Student: What is the target?

Tutor: It is a biliverdin-producing heme oxygenase from Xanthomonas. The site is mostly helical, mixing nonpolar surfaces with histidines and charged side chains, largely lysines and arginines.

Student: The target sequence is: MTIPKQIPSAAKHLKAQTHDAHDALDQRIMASAPFSSTTRYAQFLRAQRRFHATIDPLFGEPRLQGIVPQLAERRRLAEIDLDLGDLGIESQTDRSSVVVDFTSPATALGWFYVAEGSKLGAAILLKHAQRLGLSEAFGARHLAAHDDGRARHWRSFVEATDQVAWTNAELAVMVEGAIRAFSTMKAFVEQEMPLFDRKSEREFG

The starting minibinder, with 73 residues, is: SSEPLVSALNRLADDPDGAGSFFEVLHLFDPVENLDDVDLDEVREAFWDAAGADENDPDANDLFDYLVEERRQ

Predicted complex (target, then binder):
Amino acid sequence: MTIPKQIPSAAKHLKAQTHDAHDALDQRIMASAPFSSTTRYAQFLRAQRRFHATIDPLFGEPRLQGIVPQLAERRRLAEIDLDLGDLGIESQTDRSSVVVDFTSPATALGWFYVAEGSKLGAAILLKHAQRLGLSEAFGARHLAAHDDGRARHWRSFVEATDQVAWTNAELAVMVEGAIRAFSTMKAFVEQEMPLFDRKSEREFG
Amino acid sequence: SSEPLVSALNRLADDPDGAGSFFEVLHLFDPVENLDDVDLDEVREAFWDAAGADENDPDANDLFDYLVEERRQ
């Protein structure tokens, strides 16, 4: 067993500490059956738009750009707006009541963890979008991989985060940021995405 | 045994209601106690199918390799 050199991986710490918040969000999304129809997919996309509008100012902050490589390229708001337009849905300018306070940059890294982590499952979600007749060119641009590939793009975020010598107090603040990000997205899902009546699912089998 | 992982991936691939698994990929190997008990080639093929990929898709392969590496630390 090798002795850890300094600080455990911040990303591994986040994963361990946010498991329940992550699971609660996934369970709530699944309860709305977002890929059962284009109507429900559009509701899911509106919830995502509200989340990405909430974090969009963070991507332009010079302090954060100094930590996370290619930060401006990690935005998805423009892709989401194009996808909504493909579905014939005009994007309303939402004024989010949620403001991300990043007096400590650690808070913002927690929010970025949630946004960046959501990209890893997008390959599977893209397959489901394709069954609705959508694609990376129409309705599902926001699910496309970065040119570098999903794994390398995610790895560069993880490595950049781990290069900072976070104190234990800063890691706790980062976890709080990620939990707030998960709960914020869950609230948007609850507001935009009605629960699905799964009567047809009783006939499986 | 690979069966629980393959079954989970097949459900993700085929069940439109299960597609809300926004972050589930990151946790794919969390329930596995010992990777040596897993046929990783079999799981990789199920992962390709769930992601709509095949052996010629470098993105899907790099992602799967990352998840295995991350589980091994």

How is each step judged?

Tutor: Against the parent sequence, meaning the best binder so far. Nothing here is measured; structures and outcomes alike are computed.

Student: The first step swaps binder Phe23 to Leu and Asp59 to Thr. What happens?

Tutor: Phe23, in a loop, nestles against target His22, Val114, Gly117, Ser118 and Phe182, while Asp59 in helix 4 forms a salt bridge with target Arg150. The pair is predicted to weaken binding. Leu23 reaches only His22 and Ser118, and Thr59 touches Arg150 without pairing charges. Either loss could be responsible.

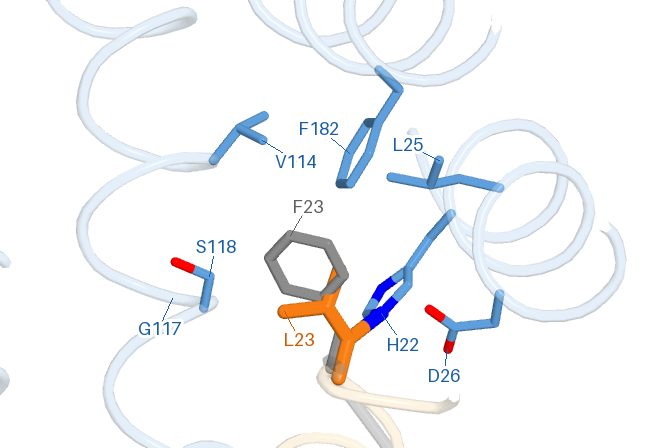
Binder Phe23 to Leu near target His22, Ser118 and Phe182, with the old side chain gray, the new one orange and target residues blue. Dashes in these pictures mark polar contacts in a single prediction; the description keeps to bonds found in a majority of the models.

Student: What about Gly20 to Thr with Asp62 to Asn?

Tutor: Loop residue Gly20 only grazes the target around Ile29 and Met30, as Asp62 in helix 4 does at target Ala151. Predicted binding is about the same, so the parent sequence stays. Thr20 rests on Ile29 and Met30, but binder Asp14 loses its salt bridge to target Arg131, perhaps cancelling the gain.

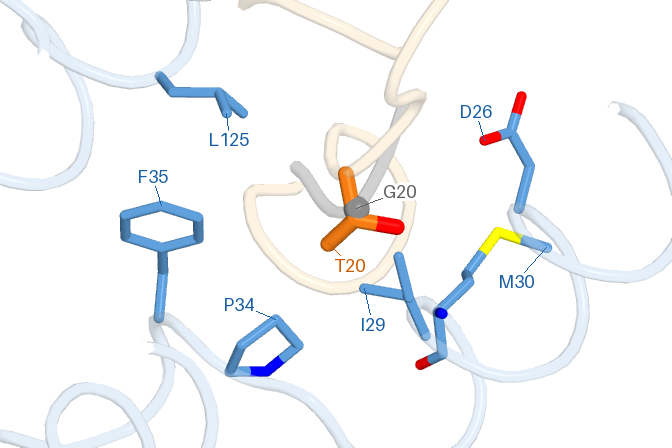
Binder Gly20 to Thr, with target Ile29, Met30 and Pro34.

Student: And His27 to Phe, in helix 2?

Tutor: His27 lies against target Lys15, His19 and His22, hydrogen bonding to the last. The complex is predicted to be about as stable, and the swap is set aside. Phe27 keeps those neighbors without the bond, suggesting that a ring's packing matters more here than its polarity.

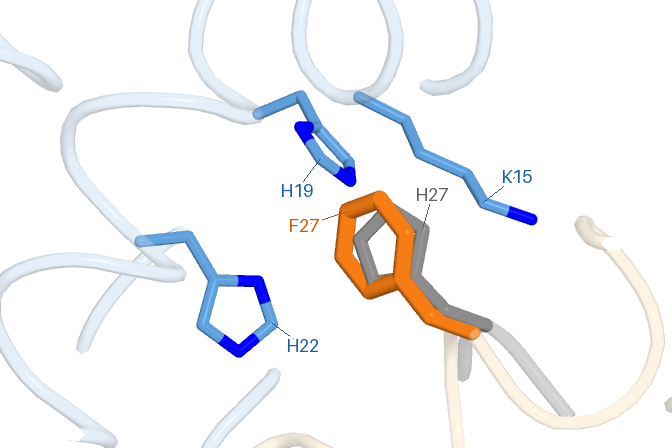
Binder His27 to Phe, with target Lys15, His19 and His22.

Student: How about Gly20 to Pro with Glu70 to Asp?

Tutor: Gly20 makes only glancing contact, and Glu70 in helix 4 pairs with target Lys15. Predicted binding hardly moves, so neither swap is kept. Pro20 just brushes target Leu125. Asp70 retains the negative charge and pairs with target Lys12 as well as Lys15, but an extra salt bridge may add little when water competes for the charges.

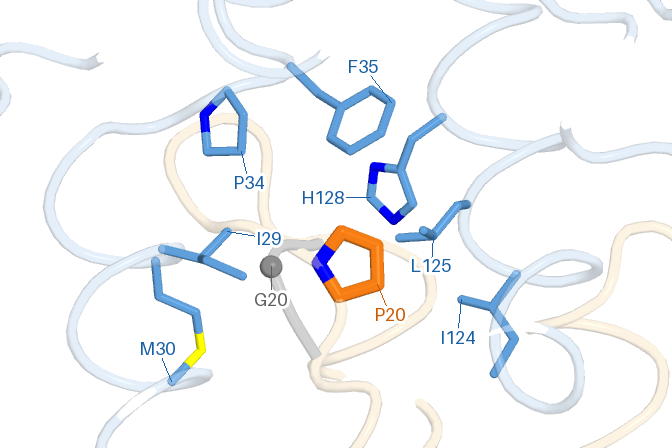
Binder Gly20 to Pro, with target Ile29, Met30 and Leu125.

Student: What does Phe22 to Leu do?

Tutor: This loop residue touches target Phe44, Gln48, Ser118 and Leu125, and has a backbone hydrogen bond with target Asp26. The swap leaves predicted stability essentially unchanged and is not adopted. Leu22 holds on to just Ser118 and Leu125, so the ring's longer reach seems dispensable.

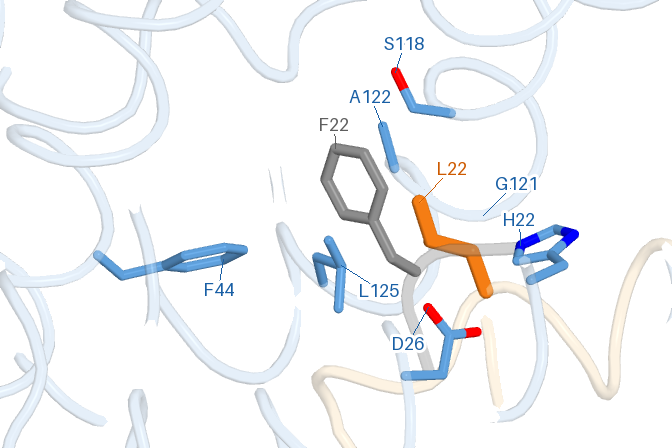
Binder Phe22 to Leu, with target Phe44, Ser118 and Leu125.

Student: Next are Asp49 to Glu and Ala51 to Gly, both in helix 3.

Tutor: Asp49 meets target Lys127 through a salt bridge and a backbone hydrogen bond, while Ala51 skims target Ala123 and Ile124. No real change in binding is predicted, and the parent sequence stands. Glu49 keeps only the backbone bond, and Gly51 remains marginal. That salt bridge probably contributes little.

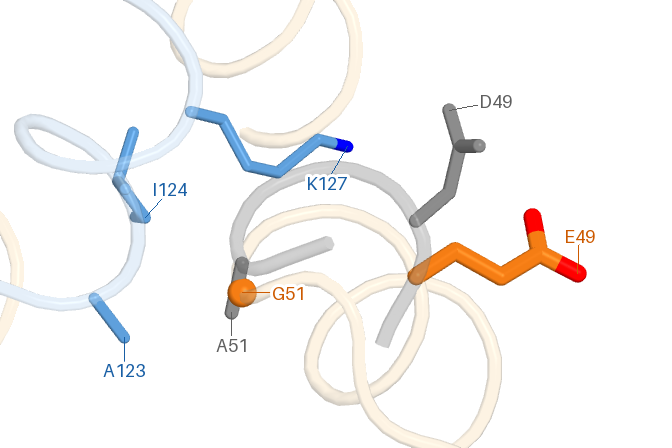
Binder Asp49 to Glu and Ala51 to Gly, with target Ala123, Ile124 and Lys127.

Student: And the loop swaps Asp15 to Gln and Asp17 to Tyr?

Tutor: Asp15 scarcely reaches target His128, and Asp17 pairs with target Arg198. Predicted binding stays level, so both swaps are left behind. Tyr17 spreads over target Ala33, Ser36, Phe196 and Glu201, but the salt bridges from binder positions 14, 17 and 70 disappear. New packing may simply offset lost charge pairs.

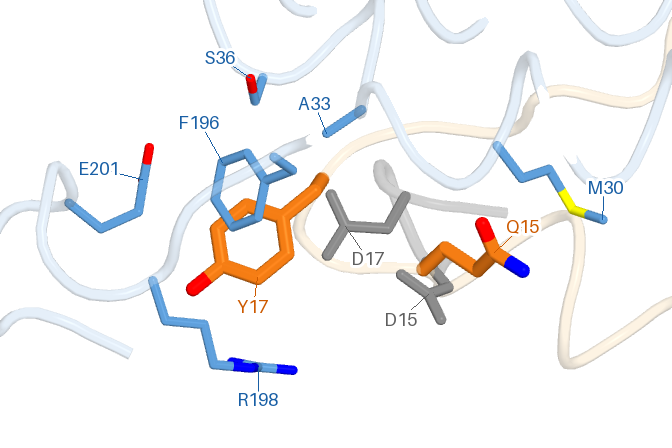
Binder Asp17 to Tyr and Asp15 to Gln, with target Ala33, Phe196 and Arg198.

Student: What if Phe22 to Leu comes with Pro58 to Arg?

Tutor: Phe22 sits among target Phe44, Gln48, Ser118 and Leu125, whereas Pro58 in helix 4 has no lasting target contact. Together the swaps are predicted to stabilize the complex, and both enter the parent sequence. Leu22 touches target Ile29, Phe44 and Ser118, and the backbone hydrogen bond of binder Phe23 shifts from target His22 to Asp26. Since Leu22 alone made no difference, Arg58 seems to matter, by itself or in combination. It has no consistent target partner, so the contacts do not explain why.

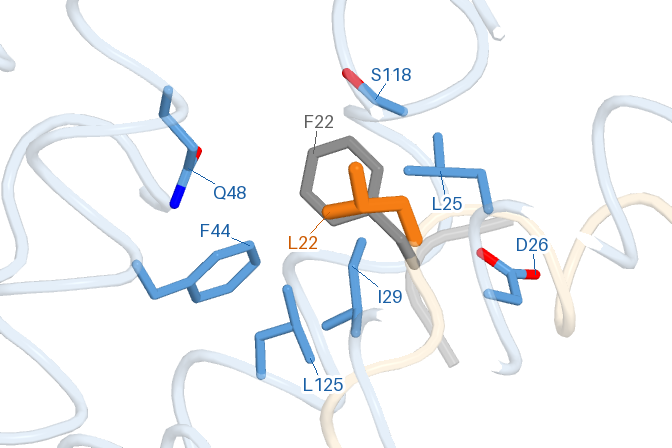
Binder Phe22 to Leu, with target Asp26, Ile29, Phe44 and Ser118.

Student: How does Ala51 to Val fare?

Tutor: Ala51 lies at the fringe of target Ala123, Ile124 and Lys127. Valine is predicted to strengthen binding and is carried forward. It settles against Ala123, and binder Asp14 gains a salt bridge to target Lys127. The larger nonpolar side chain plausibly fills space that alanine and glycine both leave open.

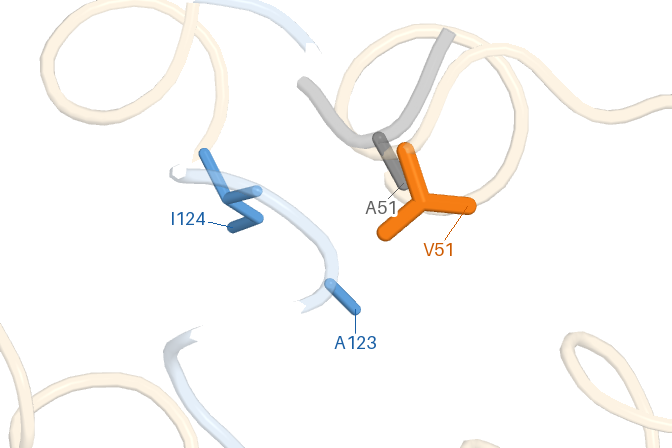
Binder Ala51 to Val, with target Ala123 and Ile124.

Student: What about Leu12 to Ile, in helix 1?

Tutor: Leu12 leans on target Ile124 and makes a backbone hydrogen bond with target His128. This swap is predicted to destabilize the complex and is dropped. Ile12 still meets Ile124, but binder residues 12 and 13 lose their bonds to His128, and binder Asp14 loses target Lys127 and Arg131. Branching next to the backbone may disturb this stretch of helix.

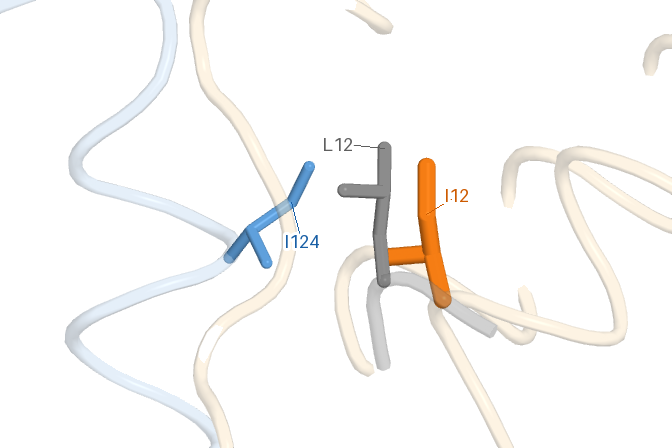
Binder Leu12 to Ile, with target Ile124.

Student: And Leu12 to Val?

Tutor: Starting from the same contacts with target Ile124 and His128, valine is also predicted to weaken binding, so leucine stays. Val12 keeps both, yet binder Ala13 and Ala19 let go of His128, and binder Asp14 of target Lys127. Valine branches where isoleucine does, which supports the idea that leucine's shape helps position its neighbors.

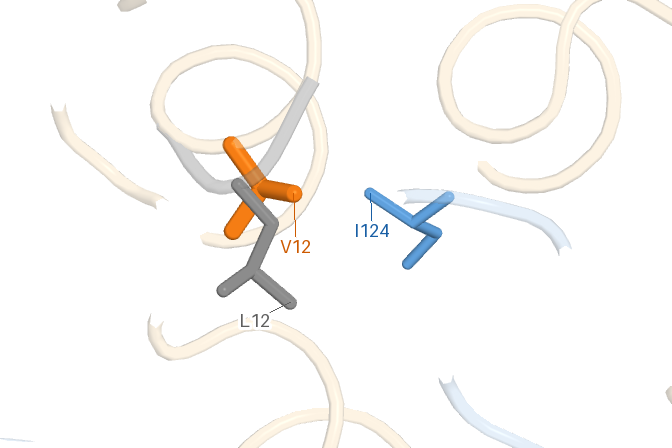
Binder Leu12 to Val, with target Ile124.

Student: What follows from Leu63 to Ala, in helix 4?

Tutor: Leu63 rests on target Ala151. Trimming it is predicted to destabilize the complex, and the parent sequence is retained. Ala63 hardly reaches Ala151, and binder Ala13 and Asp14 lose polar links to target His128, Lys127 and Arg131. Leucine's bulk probably helps seat the binder as a whole.

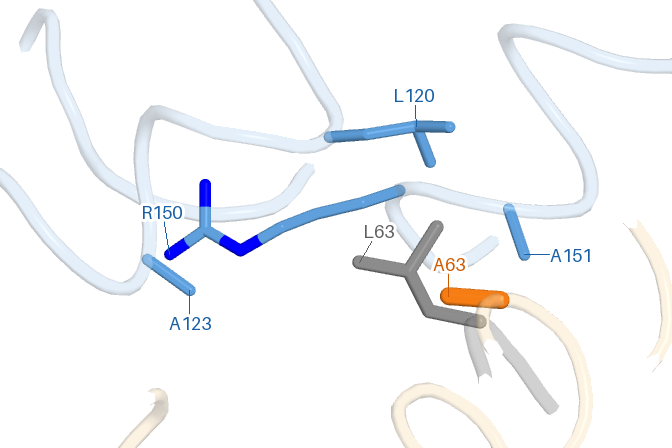
Binder Leu63 to Ala, with target Leu120 and Ala151.

Student: How about Gly20 to Leu with Ala50 to Val?

Tutor: Gly20 lightly contacts target residues including Ile29, Met30 and Phe35, and Ala50 in helix 3 sits on target Ile124. The step is predicted to weaken binding and is discarded. Val50 still touches Ile124, but Leu20 finds no stable partner, and binder Ala13 and Asp14 lose the same polar links. Leucine may rearrange the loop, though neither swap can be singled out.

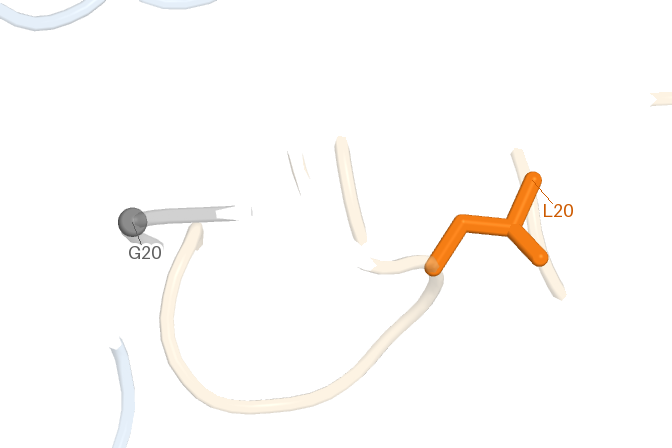
Binder Gly20 to Leu, with the old binder laid onto the new pose and no target residue near enough to draw.

Student: And Gly20 to Leu with Glu24 to Ile?

Tutor: Gly20 has those same light contacts, and Glu24 in helix 2 forms a backbone hydrogen bond with target Asp26. This pair is predicted to destabilize the complex severely, so it is rejected. Neither new residue engages the target, and binder Leu12 comes off target Ile124. Both steps with Leu20 suffer, while those with Thr20 or Pro20 were neutral in an earlier parent sequence. The loop may tolerate only compact side chains there, but Ile24 could share the blame.

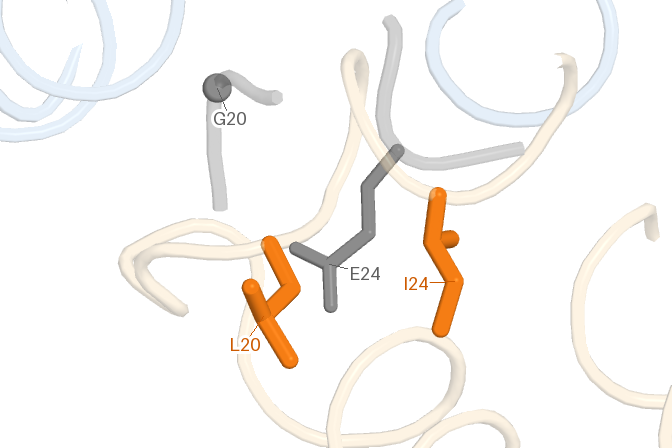
Binder Gly20 to Leu and Glu24 to Ile, with the old binder overlaid on the new pose and no target residue close enough to show.

Student: What about Phe23 to Met?

Tutor: Phe23 now contacts target His22, Asp26, Val114, Gly117, Ser118 and Phe182. Methionine is predicted to weaken binding and is not kept. It retains only His22, Gly117 and Phe182, and the backbone bonds from binder residues 23 and 24 to Asp26 vanish. A broad aromatic ring seems to fill this pocket better than an aliphatic chain, which also fits the earlier step with Leu23.

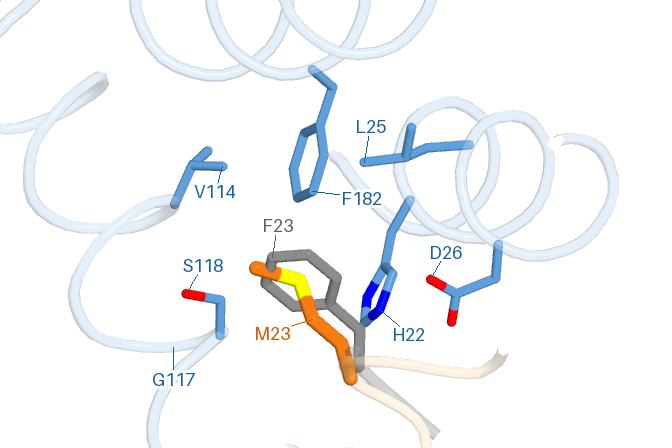
Binder Phe23 to Met, with target His22, Asp26, Val114 and Phe182.

Student: Which design is best overall?

Tutor: The one carrying Phe22 to Leu, Pro58 to Arg and Ala51 to Val. These swaps are together predicted to strengthen binding over the start, and the interface is modelled with confidence.

Its sequence is: SSEPLVSALNRLADDPDGAGSLFEVLHLFDPVENLDDVDLDEVREAFWDAVGADENDRDANDLFDYLVEERRQ

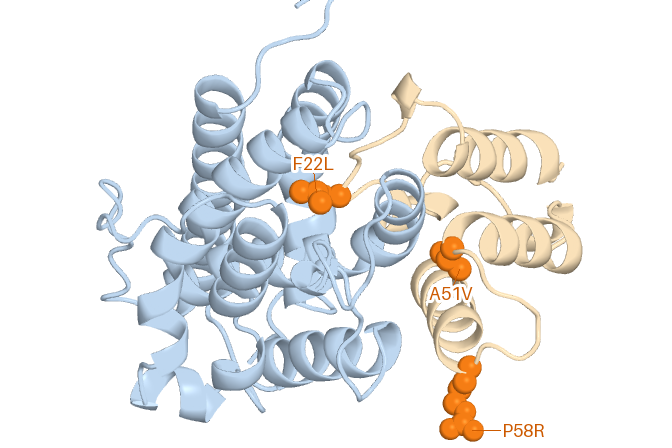
The whole final complex, with the target pale blue, the binder pale orange and side chains that differ from the start as orange spheres.

Student: So what does this target want from a binder?

Tutor: The predictions favor well-fitted nonpolar side chains: an aromatic ring at binder position 23 against target His22, Val114 and Phe182, leucine at 12 on target Ile124, valine at 51 on target Ala123, and leucine at 63 on target Ala151. Leucine suffices at 22 and is favored alongside Arg58, while either histidine or phenylalanine serves at 27.

Around these, the favored design sets acidic binder residues against basic target ones: Asp14 with Lys127 and Arg131, Asp30 and Glu70 with Lys15, Asp59 with Arg150, and Glu69 with Arg155, although no step isolates their worth. The predictions argue against losing the ring at 23, branching beside the backbone at 12 and shortening 63, and, less certainly, against leucine at 20.